Side-chain changes in a minibinder against a Pseudomonas phage tail assembly chaperone-like protein

Target sequence: MKYFHNPQTGNVNAYEDDAPAHFISAGLVPMSDEEVQAYIQSATAPTTTKADDERKWRDAELVSLMWLRERHRDQREIGGHTTLTAEQFGELLVYIQALRDWPQSPDFPDTQHRPVAPSWIAEHTQ

Starting binder sequence: SFENELRGAMEEELMIAQSMNIKQLFYRVKSLMEEKGQFVIAALLYKNLGDKRMERISTNMARLLKGRTDVAMAELKKKEAEAAAQ

A model of the two together, with the target as the first chain:
């Protein structure tokens, strides 16, 4: 793997060692192994607030749902069977949006008031 | 099983890639590589946190996206070769 950081956003990404340069976004800066380790330690440093912990929970939840959203879009482009029904996909998008908005809610970071996942989600994220 | 999910994803990707022109497919490959890389990074972070569940989910997403990328890239190379032969 070869690693790059975006100096505008602070984000880090990874590419296969054989990835052609024209697929790698312009303006990304190569990282050394030491810089990658420093990034990992900084990004995973212990949190000091409930708000930081709750943002990390929200980010993890979004990561677990991206597969379902992207697969449904691809299946729709194919035009055949979809793993999710149209109703389930609508519920997924509502939940994703609620997760995105969660840190701006007056109830944040109270875990008792988290957005509620559709009941069928567990069947697809295990 | 995960192996069935991976095979299904790669079969779906072939159908999508075959329906695209070279320009569309180039941008799809680029997007797949970026998304795969984001899950590679996520897996490294969750590993360092000791979050085995999220590490596994992120690793599996990266593997699915690698499978899709490989299929999309192979189709892109095939289309480029066909265009060059004409």
């Amino acid at each position: 793997m070869k690693y790059f950081h975006n100096p505008q956003t602070g984000n880090v990404n990874a590419y296969e060692d054989d990835a052609p340069a024209h697929f790698i976004s312009a303006g990304l800066v190569p990282m050394s192994d030491e810089e990658v380790q420093a990034y990992i330690q900084s990004a995973t440093a212990p949190t000091t607030t409930k708000a930081d912990d709750e943002r990390k929970w929200r980010d993890a939840e979004l990561v677990s749902l991206m597969w379902l959203r992207e697969r449904h879009r691809d299946q729709r482009e194919i035009g055949g069977h979809t793993t999710l029904t149209a109703e389930q996909f609508g519920e997924l998008l509502v939940y994703i949006q609620a997760l995105r908005d969660w840190p701006q809610s007056p109830d944040f970071p109270d875990t008792q008031h988290r957005p509620v996942a559709p009941s069928w989600i567990a069947e697809h994220t295990q | 099983s995960f192996e069935n999910e991976l095979r299904g994803a790669m079969e779906e990707e072939l159908m999508i890639a075959q329906s695209m022109n070279i320009k569309q497919l180039f941008y799809r490959v680029k997007s797949l590589m970026e998304e795969k890389g984001q899950f590679v990074i996520a897996a490294l972070l969750y590993k360092n946190l000791g979050d085995k569940r999220m590490e596994r989910i992120s690793t599996n997403m990266a593997r699915l996206l690698k499978g899709r990328t490989d299929v999309a890239m192979a189709e892109l190379k095939k289309k480029e070769a066909e265009a060059a032969a004409q």

The target was a Pseudomonas protein containing a phage tail assembly chaperone-like domain, and the binder was a helical design of 86 residues. Binder helix 2 lay across the target's strand residues Tyr3 and Val12 to Tyr15, the ring of Phe23, and a helical stretch from Tyr39 to Thr44. Binder helices 1 and 3 met a surface that ran from the target's nonpolar Ala60, Val63 and Trp67 through the charged Arg71 and Asp74 to Ile78. All structures and effects on binding described here were computed, not measured.

The first design combined K30M and E34R, and in terms of predicted binding it was neither a gain nor a loss relative to the start. In binder helix 2, methionine rested against the target's Phe23 as lysine had. Arg34 kept the backbone hydrogen bond to the target's Asn13, a kind of bond that can survive a change of side chain, but gave up glutamate's hydrogen bond to the target's Ser25. Neither substitution was kept.

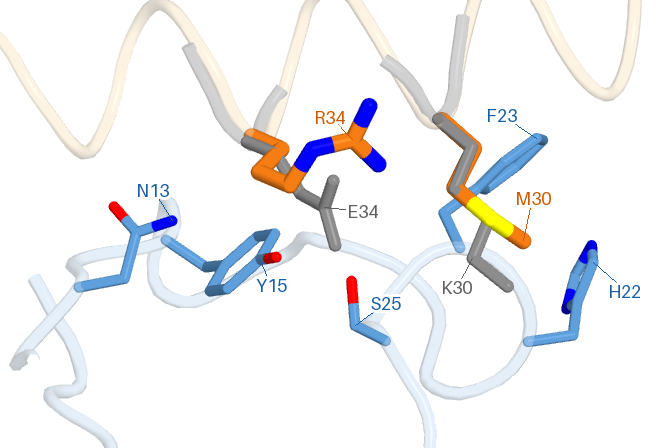
E34R and K30M near the target's Asn13, Phe23 and Ser25, with old side chains in gray, new ones in orange and target residues in blue. Throughout, dashed lines are the polar contacts of just the one model drawn; the text follows the consensus of the predictions, so the two can differ.

M15R with M61I was predicted to make the binder more potent. In helix 1, Arg15 lay against the target's Ile78 just as methionine had. In helix 3, Met61 had packed against the target's Trp67, whereas the shorter isoleucine only grazed the target's Val63. The salt bridge from binder Glu5 to target Arg71 also disappeared. These contacts do not explain the gain, and neither substitution can be credited alone. Both were carried forward.

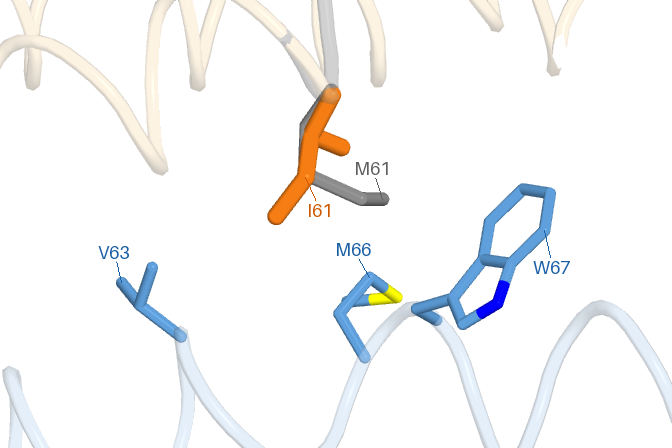
M61I beside the target's Val63, Met66 and Trp67.

K36N can be thought of as a predicted downgrade from the new best design. Lys36, in binder helix 2, had formed a salt bridge with Glu16 in a target loop, which the short, neutral asparagine hardly reached. Binder Val40 also lost its contact with target Ala14, although the Glu5 salt bridge returned and binder Ile57 met target Ser64. Losing the charge pair may have been costly in this particular background. Lysine stayed.

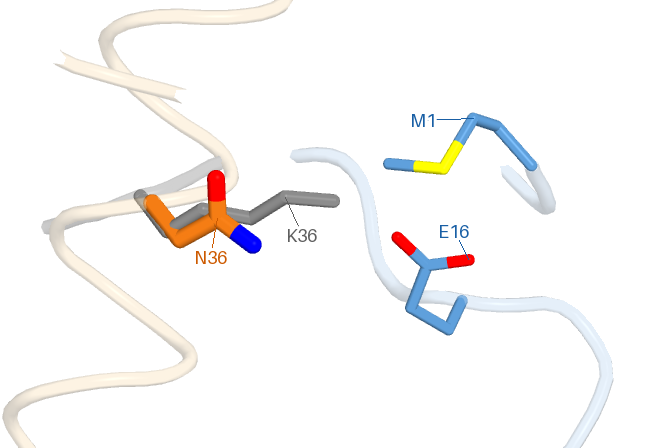
K36N with the target's Met1 and Glu16.

R68Q, applied to the same binder, yielded a looser predicted binder. Arg68 in helix 3 had paired with the target's Asp74, while glutamine found no lasting partner. Elsewhere the Glu5 salt bridge returned, binder Glu12 packed against target Gln75, and binder Phe39 reached target Trp67. At this stage those gains apparently did not make up for the lost pairing, and the substitution was dropped.

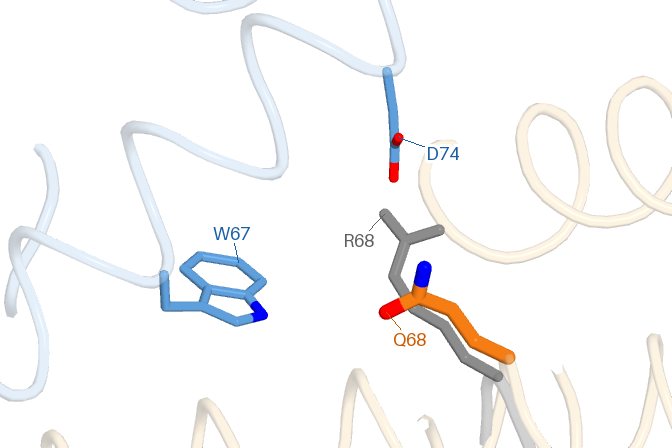
R68Q with the target's Trp67 and Asp74.

Within binder helix 2, E35M and N48Q together did not appreciably alter the predicted affinity. Glu35 had leaned on the target's Met66, and its replacement made no consistent contact. Asn48 had touched the target's Ile40 and hydrogen-bonded to its Gln41 and Thr44, whereas the longer glutamine packed against Ile40 and Thr44 without those bonds. Such bonds can be worth little when water can replace them, though the two substitutions might also have offset each other. Neither was kept.

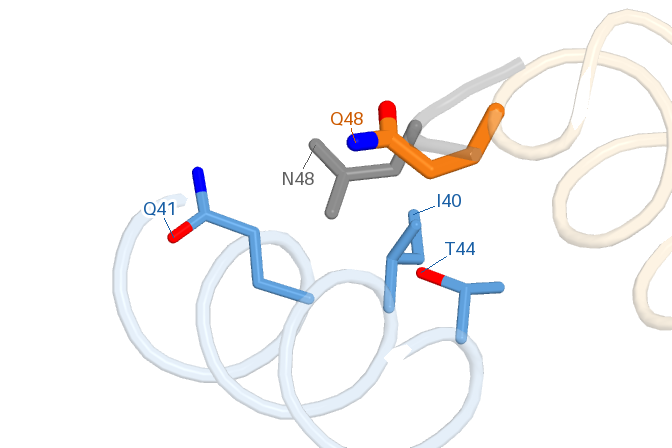
N48Q beside the target's Ile40, Gln41 and Thr44.

Binding-wise, the design with M33W and F39M was predicted to be essentially unchanged. Both sit in binder helix 2. Met33 had covered the target's Tyr15 and Phe23, and tryptophan extended that footprint to Glu16, Ala19 and Pro20. Methionine at position 39 kept phenylalanine's contact with target Val63 but lost target Met66. Binder helix 1 gained contacts, while binder Asn48 lost its bond to target Gln41. Touching more of the target did not by itself make a better design, and the pair was set aside.

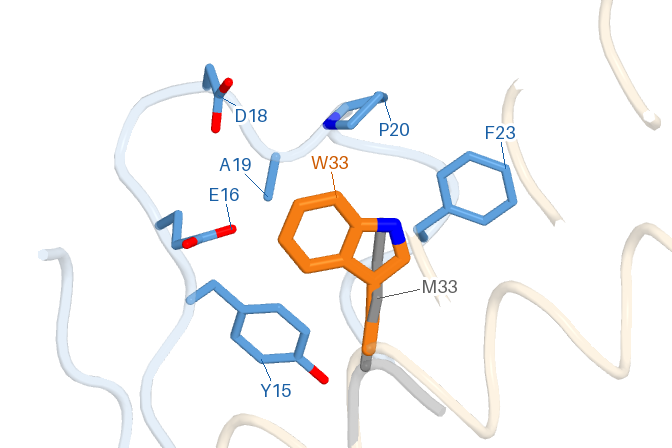
M33W among the target's Tyr15, Glu16, Ala19, Pro20 and Phe23.

In terms of predicted binding, A9V was an improvement over the best design so far. Ala9 in helix 1 had made no steady contact, but valine reached the target's Trp67 and Arg71. Its extra methyl groups suit an indole ring and the hydrocarbon stem of an arginine. Around it, binder Glu5 regained its salt bridge to target Arg71, binder Glu12 packed against target Gln75, and binder Leu65 settled onto target Trp67. Valine probably filled a small gap and helped seat both helices. It was carried forward.

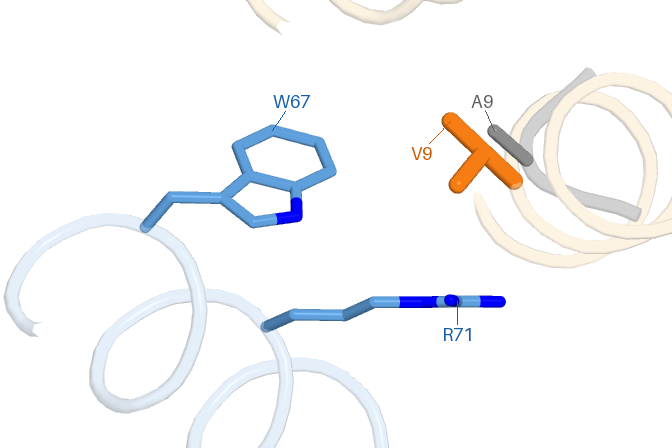
A9V with the target's Trp67 and Arg71.

E34N with S58V rendered the binder less potent in the prediction. Asn34 in helix 2 kept the backbone bond to target Asn13 and gained a further hydrogen bond to that residue, but lost glutamate's bond to target Ser25. In helix 3, serine and valine alike only brushed target Val63. The Ser25 bond is a weak explanation, since the design containing E34R had lost it without harm. The cause remained unclear, and both substitutions were discarded.

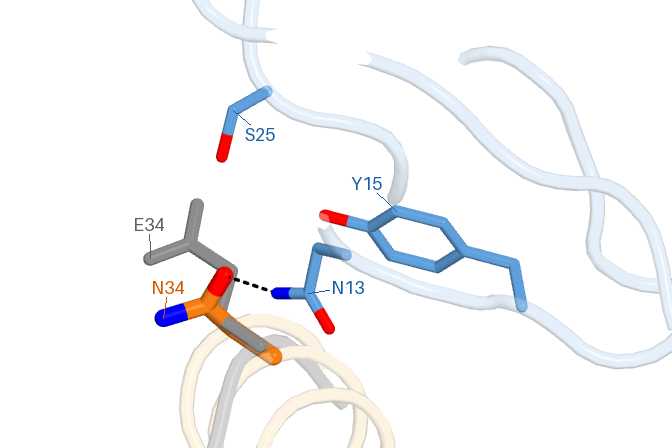
E34N near the target's Asn13, Tyr15 and Ser25.

Y46M with N48H amounted to a large predicted downgrade. In binder helix 2, Tyr46 had rested on the target's Ala60, and Asn48 had engaged the target's Ile40, Gln41 and Thr44. The variant could not be placed reliably on the target, so its contacts are unknown. Removing the tyrosine ring or introducing a bulkier histidine could each have disturbed the fit, and this design cannot distinguish the two. Neither went forward.

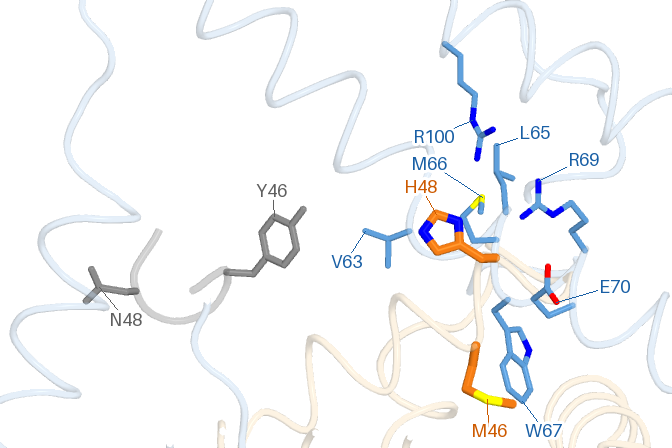
N48H and Y46M, laid onto the earlier design's pose, with target residues including Val63, Met66, Trp67 and Glu70.

K66M and L76F, applied together in helix 3, yielded a binder predicted to be equivalent to the best design so far. Lys66 had only skimmed the target's Glu16, and methionine packed against it. Phenylalanine at position 76 met the target's Phe23 as leucine had, so pairing the aromatic rings brought no evident benefit in this combination. The original residues stayed.

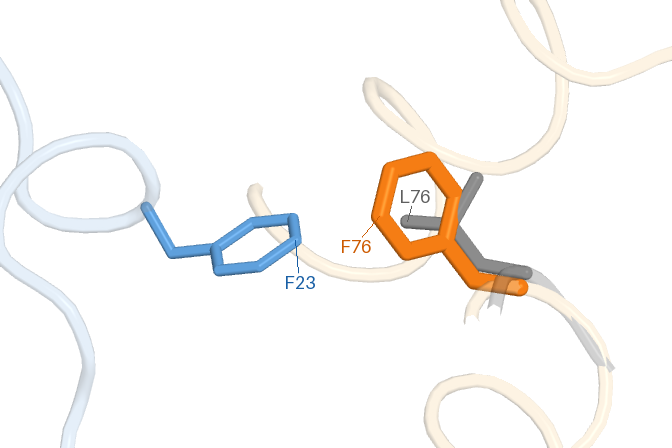
L76F beside the target's Phe23.

Within the binder, N48S left the predicted affinity about where it was. The small serine still packed against and hydrogen-bonded to target Thr44, but no longer reached target Ile40 or Gln41. Binder Leu44 also lost contact with that isoleucine. Together with the design containing N48Q, this suggests that asparagine's full set of contacts was dispensable. With nothing gained, Asn48 was retained.

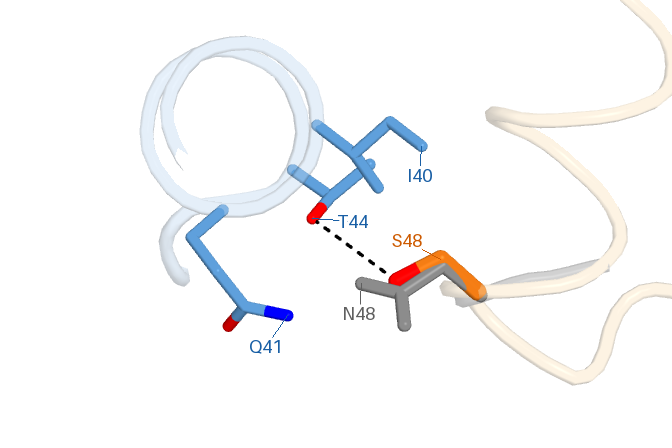
N48S with the target's Ile40, Gln41 and Thr44.

Binding-wise, R68Q, now made in the binder carrying Val9, was predicted to change little. Arg68 had paired with target Asp74 but also sat near the target's positively charged Arg71. Glutamine removed both the attraction and the repulsion, and made only glancing contact with target Trp67 and Asp74. The same substitution had hurt earlier. Perhaps the two electrostatic effects now cancelled, or the packing around Val9 made the salt bridge less necessary. Arginine remained.

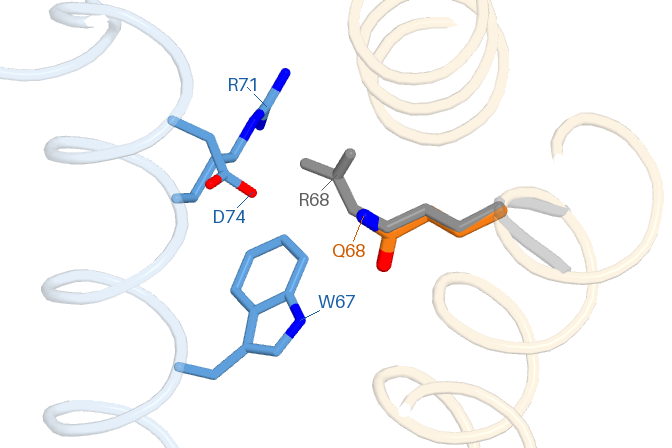
R68Q among the target's Trp67, Arg71 and Asp74.

In terms of computed binding, F39Y was a step forward from the best design so far. The ring in binder helix 2 still packed against target Val63, and the added hydroxyl allowed a hydrogen bond to that residue's backbone. Gaining a polar anchor without giving up the packing is the likely reason for the improvement, which came even though binder Glu13 now sat close to the like-charged target Asp74. Tyrosine was carried forward.

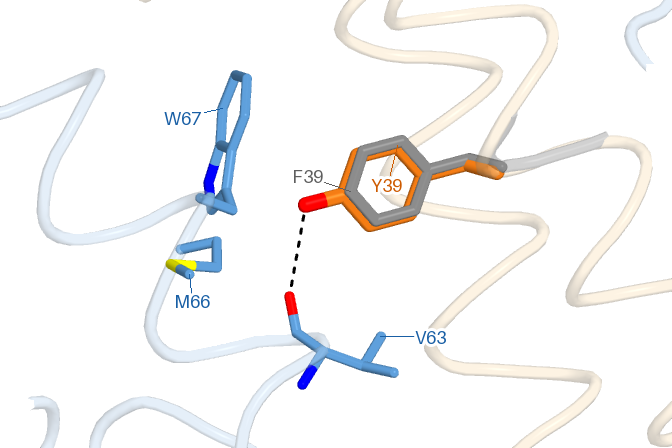
F39Y beside the target's Val63, Met66 and Trp67.

K36N, repeated on this design, rendered the binder neither more nor less potent in the prediction. Once again asparagine lost the salt bridge to target Glu16 and scarcely touched it. This time, however, nearby binder Gln38 gained hydrogen bonds to the target's Val12 backbone and to its Asn13, and packed against the latter. These contacts, or the improvements made since the earlier attempt, may have cushioned the loss. Lys36 was kept.

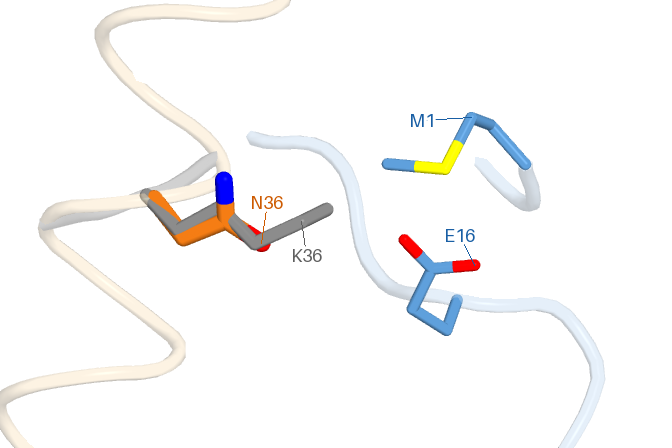
K36N near the target's Met1 and Glu16.

M33V with I41E is best read as a severe predicted downgrade. In binder helix 2, the shorter Val33 held on to target Tyr15 but lost target Phe23. Ile41 had nestled among the target's Tyr3, Val12, Asn13 and Ala14. Of these, glutamate kept only Val12, and it also packed against and hydrogen-bonded to the target's Tyr39. Binder Asn48 lost its bond to target Gln41 as well. Putting a charge on a largely nonpolar patch was probably expensive, because the carboxylate must shed water, but the lost Phe23 contact may share the blame. Both substitutions were rejected.

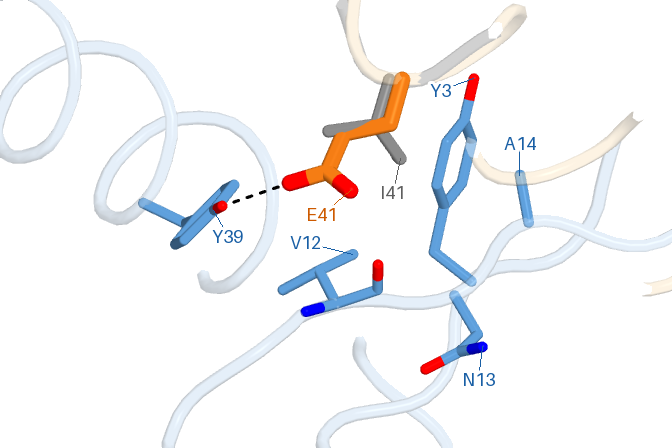
I41E among the target's Tyr3, Val12, Asn13, Ala14 and Tyr39.

E5L and V9W, applied to helix 1, yielded a far looser predicted binder. Leu5 packed against target Trp67 and Arg71 in place of glutamate's salt bridge to Arg71. Trp9 left valine's position against those same residues and lay on target Glu70 instead. Farther away, binder Tyr39 lost its hydrogen bond, binder Ile61 lost target Ser64, and binder Leu65 lost target Trp67. Tryptophan may have been too large for the space that valine filled, although its effect was not isolated. The pair was dropped.

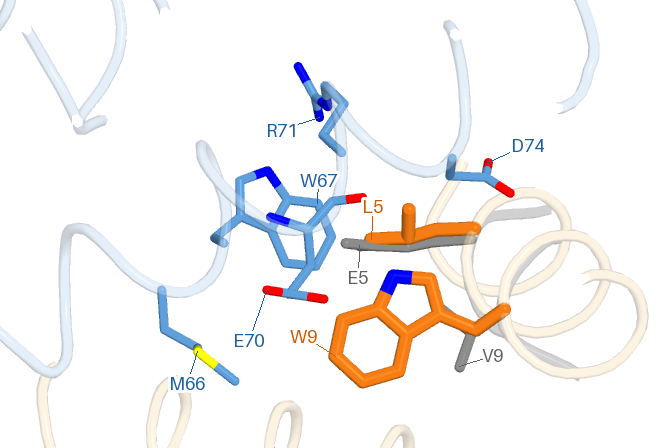
V9W and E5L, with the old binder laid onto the new pose, near the target's Trp67, Glu70 and Arg71.

Within binder helix 3, M54Y sharply decreased the predicted affinity. Met54 had fitted against the target's Ala60 and Val63, and with tyrosine there no dependable arrangement of the complex emerged. A flexible methionine can adapt to a tight space between helices, and a rigid ring with a polar tip plausibly could not. Because the substitution was made alone, the loss can be assigned to this position. Methionine stayed.

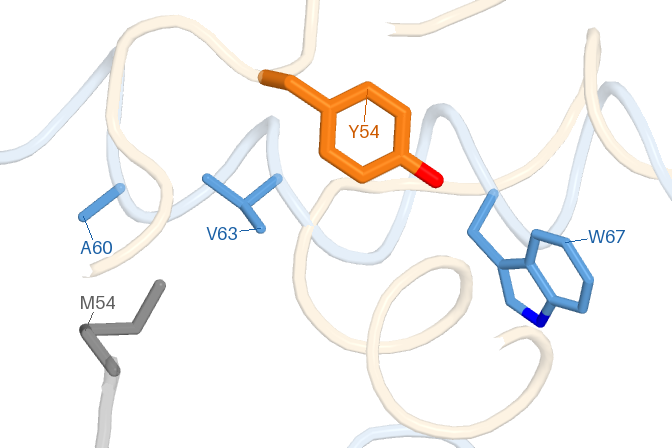
M54Y, laid onto the earlier design's pose, with the target's Ala60, Val63 and Trp67.

Binding-wise, the R68K variant was predicted to be about the same as the best design so far. Lysine preserved the salt bridge to target Asp74, packed against target Trp67 and avoided the close approach to target Arg71, while binder Ile61 lost its contact with target Ser64. Either positive side chain appeared to serve, and the substitution was not adopted.

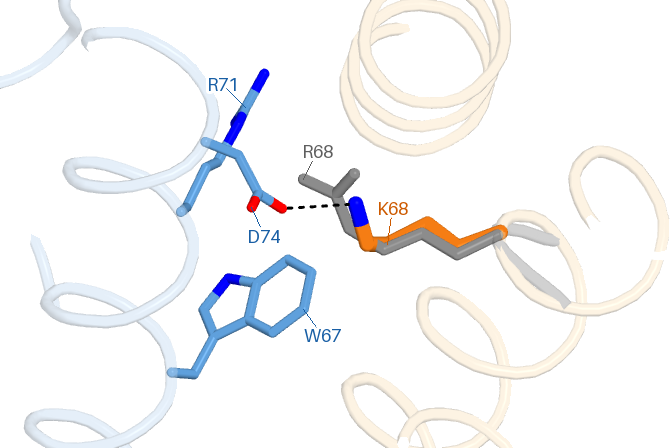
R68K with the target's Trp67, Arg71 and Asp74.

In terms of predicted binding, L65A with R68S was a long step backward. In binder helix 3, Leu65 had covered target Trp67 and Arg68 had paired with target Asp74. With both shortened, the modelled complex was too uncertain for its contacts to be read. Since glutamine had been tolerated at position 68 once Val9 was present, suspicion falls on the lost leucine, but serine or the combination could also be responsible. Neither was kept.

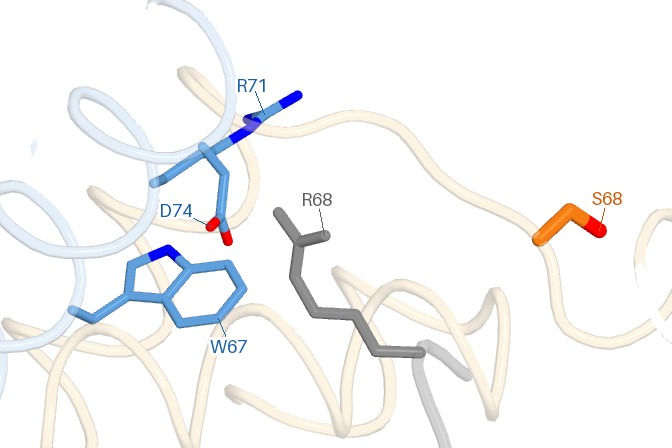
R68S, laid onto the earlier design's pose, with the target's Trp67, Arg71 and Asp74.

The best design overall carried A9V, M15R, F39Y and M61I. It was predicted to bind far better than the starting design, and its interface was modelled with confidence.

Final binder sequence: SFENELRGVMEEELRIAQSMNIKQLFYRVKSLMEEKGQYVIAALLYKNLGDKRMERISTNIARLLKGRTDVAMAELKKKEAEAAAQ

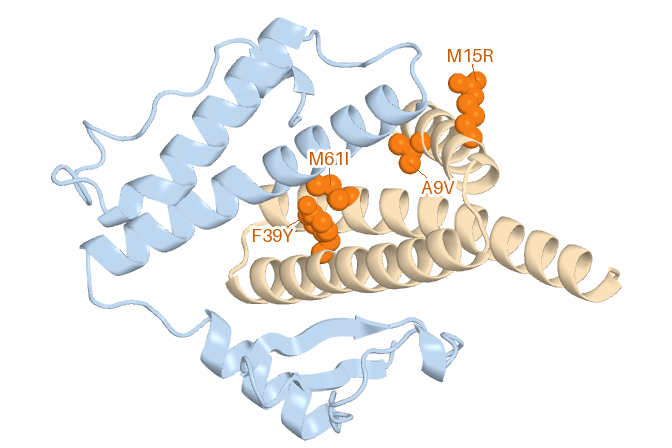
The final complex, with the target in pale blue, the binder in pale orange and the side chains changed by A9V, M15R, F39Y and M61I as orange spheres.

The predictions favor a binder that fits closely around the target's Ala60, Val63 and Trp67. The clearest gains came from small additions, a valine at binder position 9 to reach target Trp67 and Arg71, and a tyrosine at position 39 to pack against target Val63 and bond to its backbone. The binder's Tyr46, Met54, Ile61, Leu64 and Leu65 completed this largely nonpolar surface, although Ile61 was favored only as a pair with Arg15. On the other part of the site, the favored design kept binder Ile41 on the target's strands and binder Met33 across target Tyr15 and Phe23, with binder Phe26, Val29, Met73 and Leu76 also gathered around Phe23.

Among the polar positions, the favored design set binder Glu5 and Glu12 against target Arg71, and binder Arg28 against target Asp74. Positive side chains at binder positions 36 and 68, facing target Glu16 and Asp74, were the safer choice, though their value depended on the rest of the design. Position 48 accepted asparagine or serine. The predictions argue against tyrosine at position 54. With less certainty, because these substitutions came in pairs, they also argue against a very bulky residue at 9, a charge at 41, removing the ring at 46 and trimming the leucine at 65.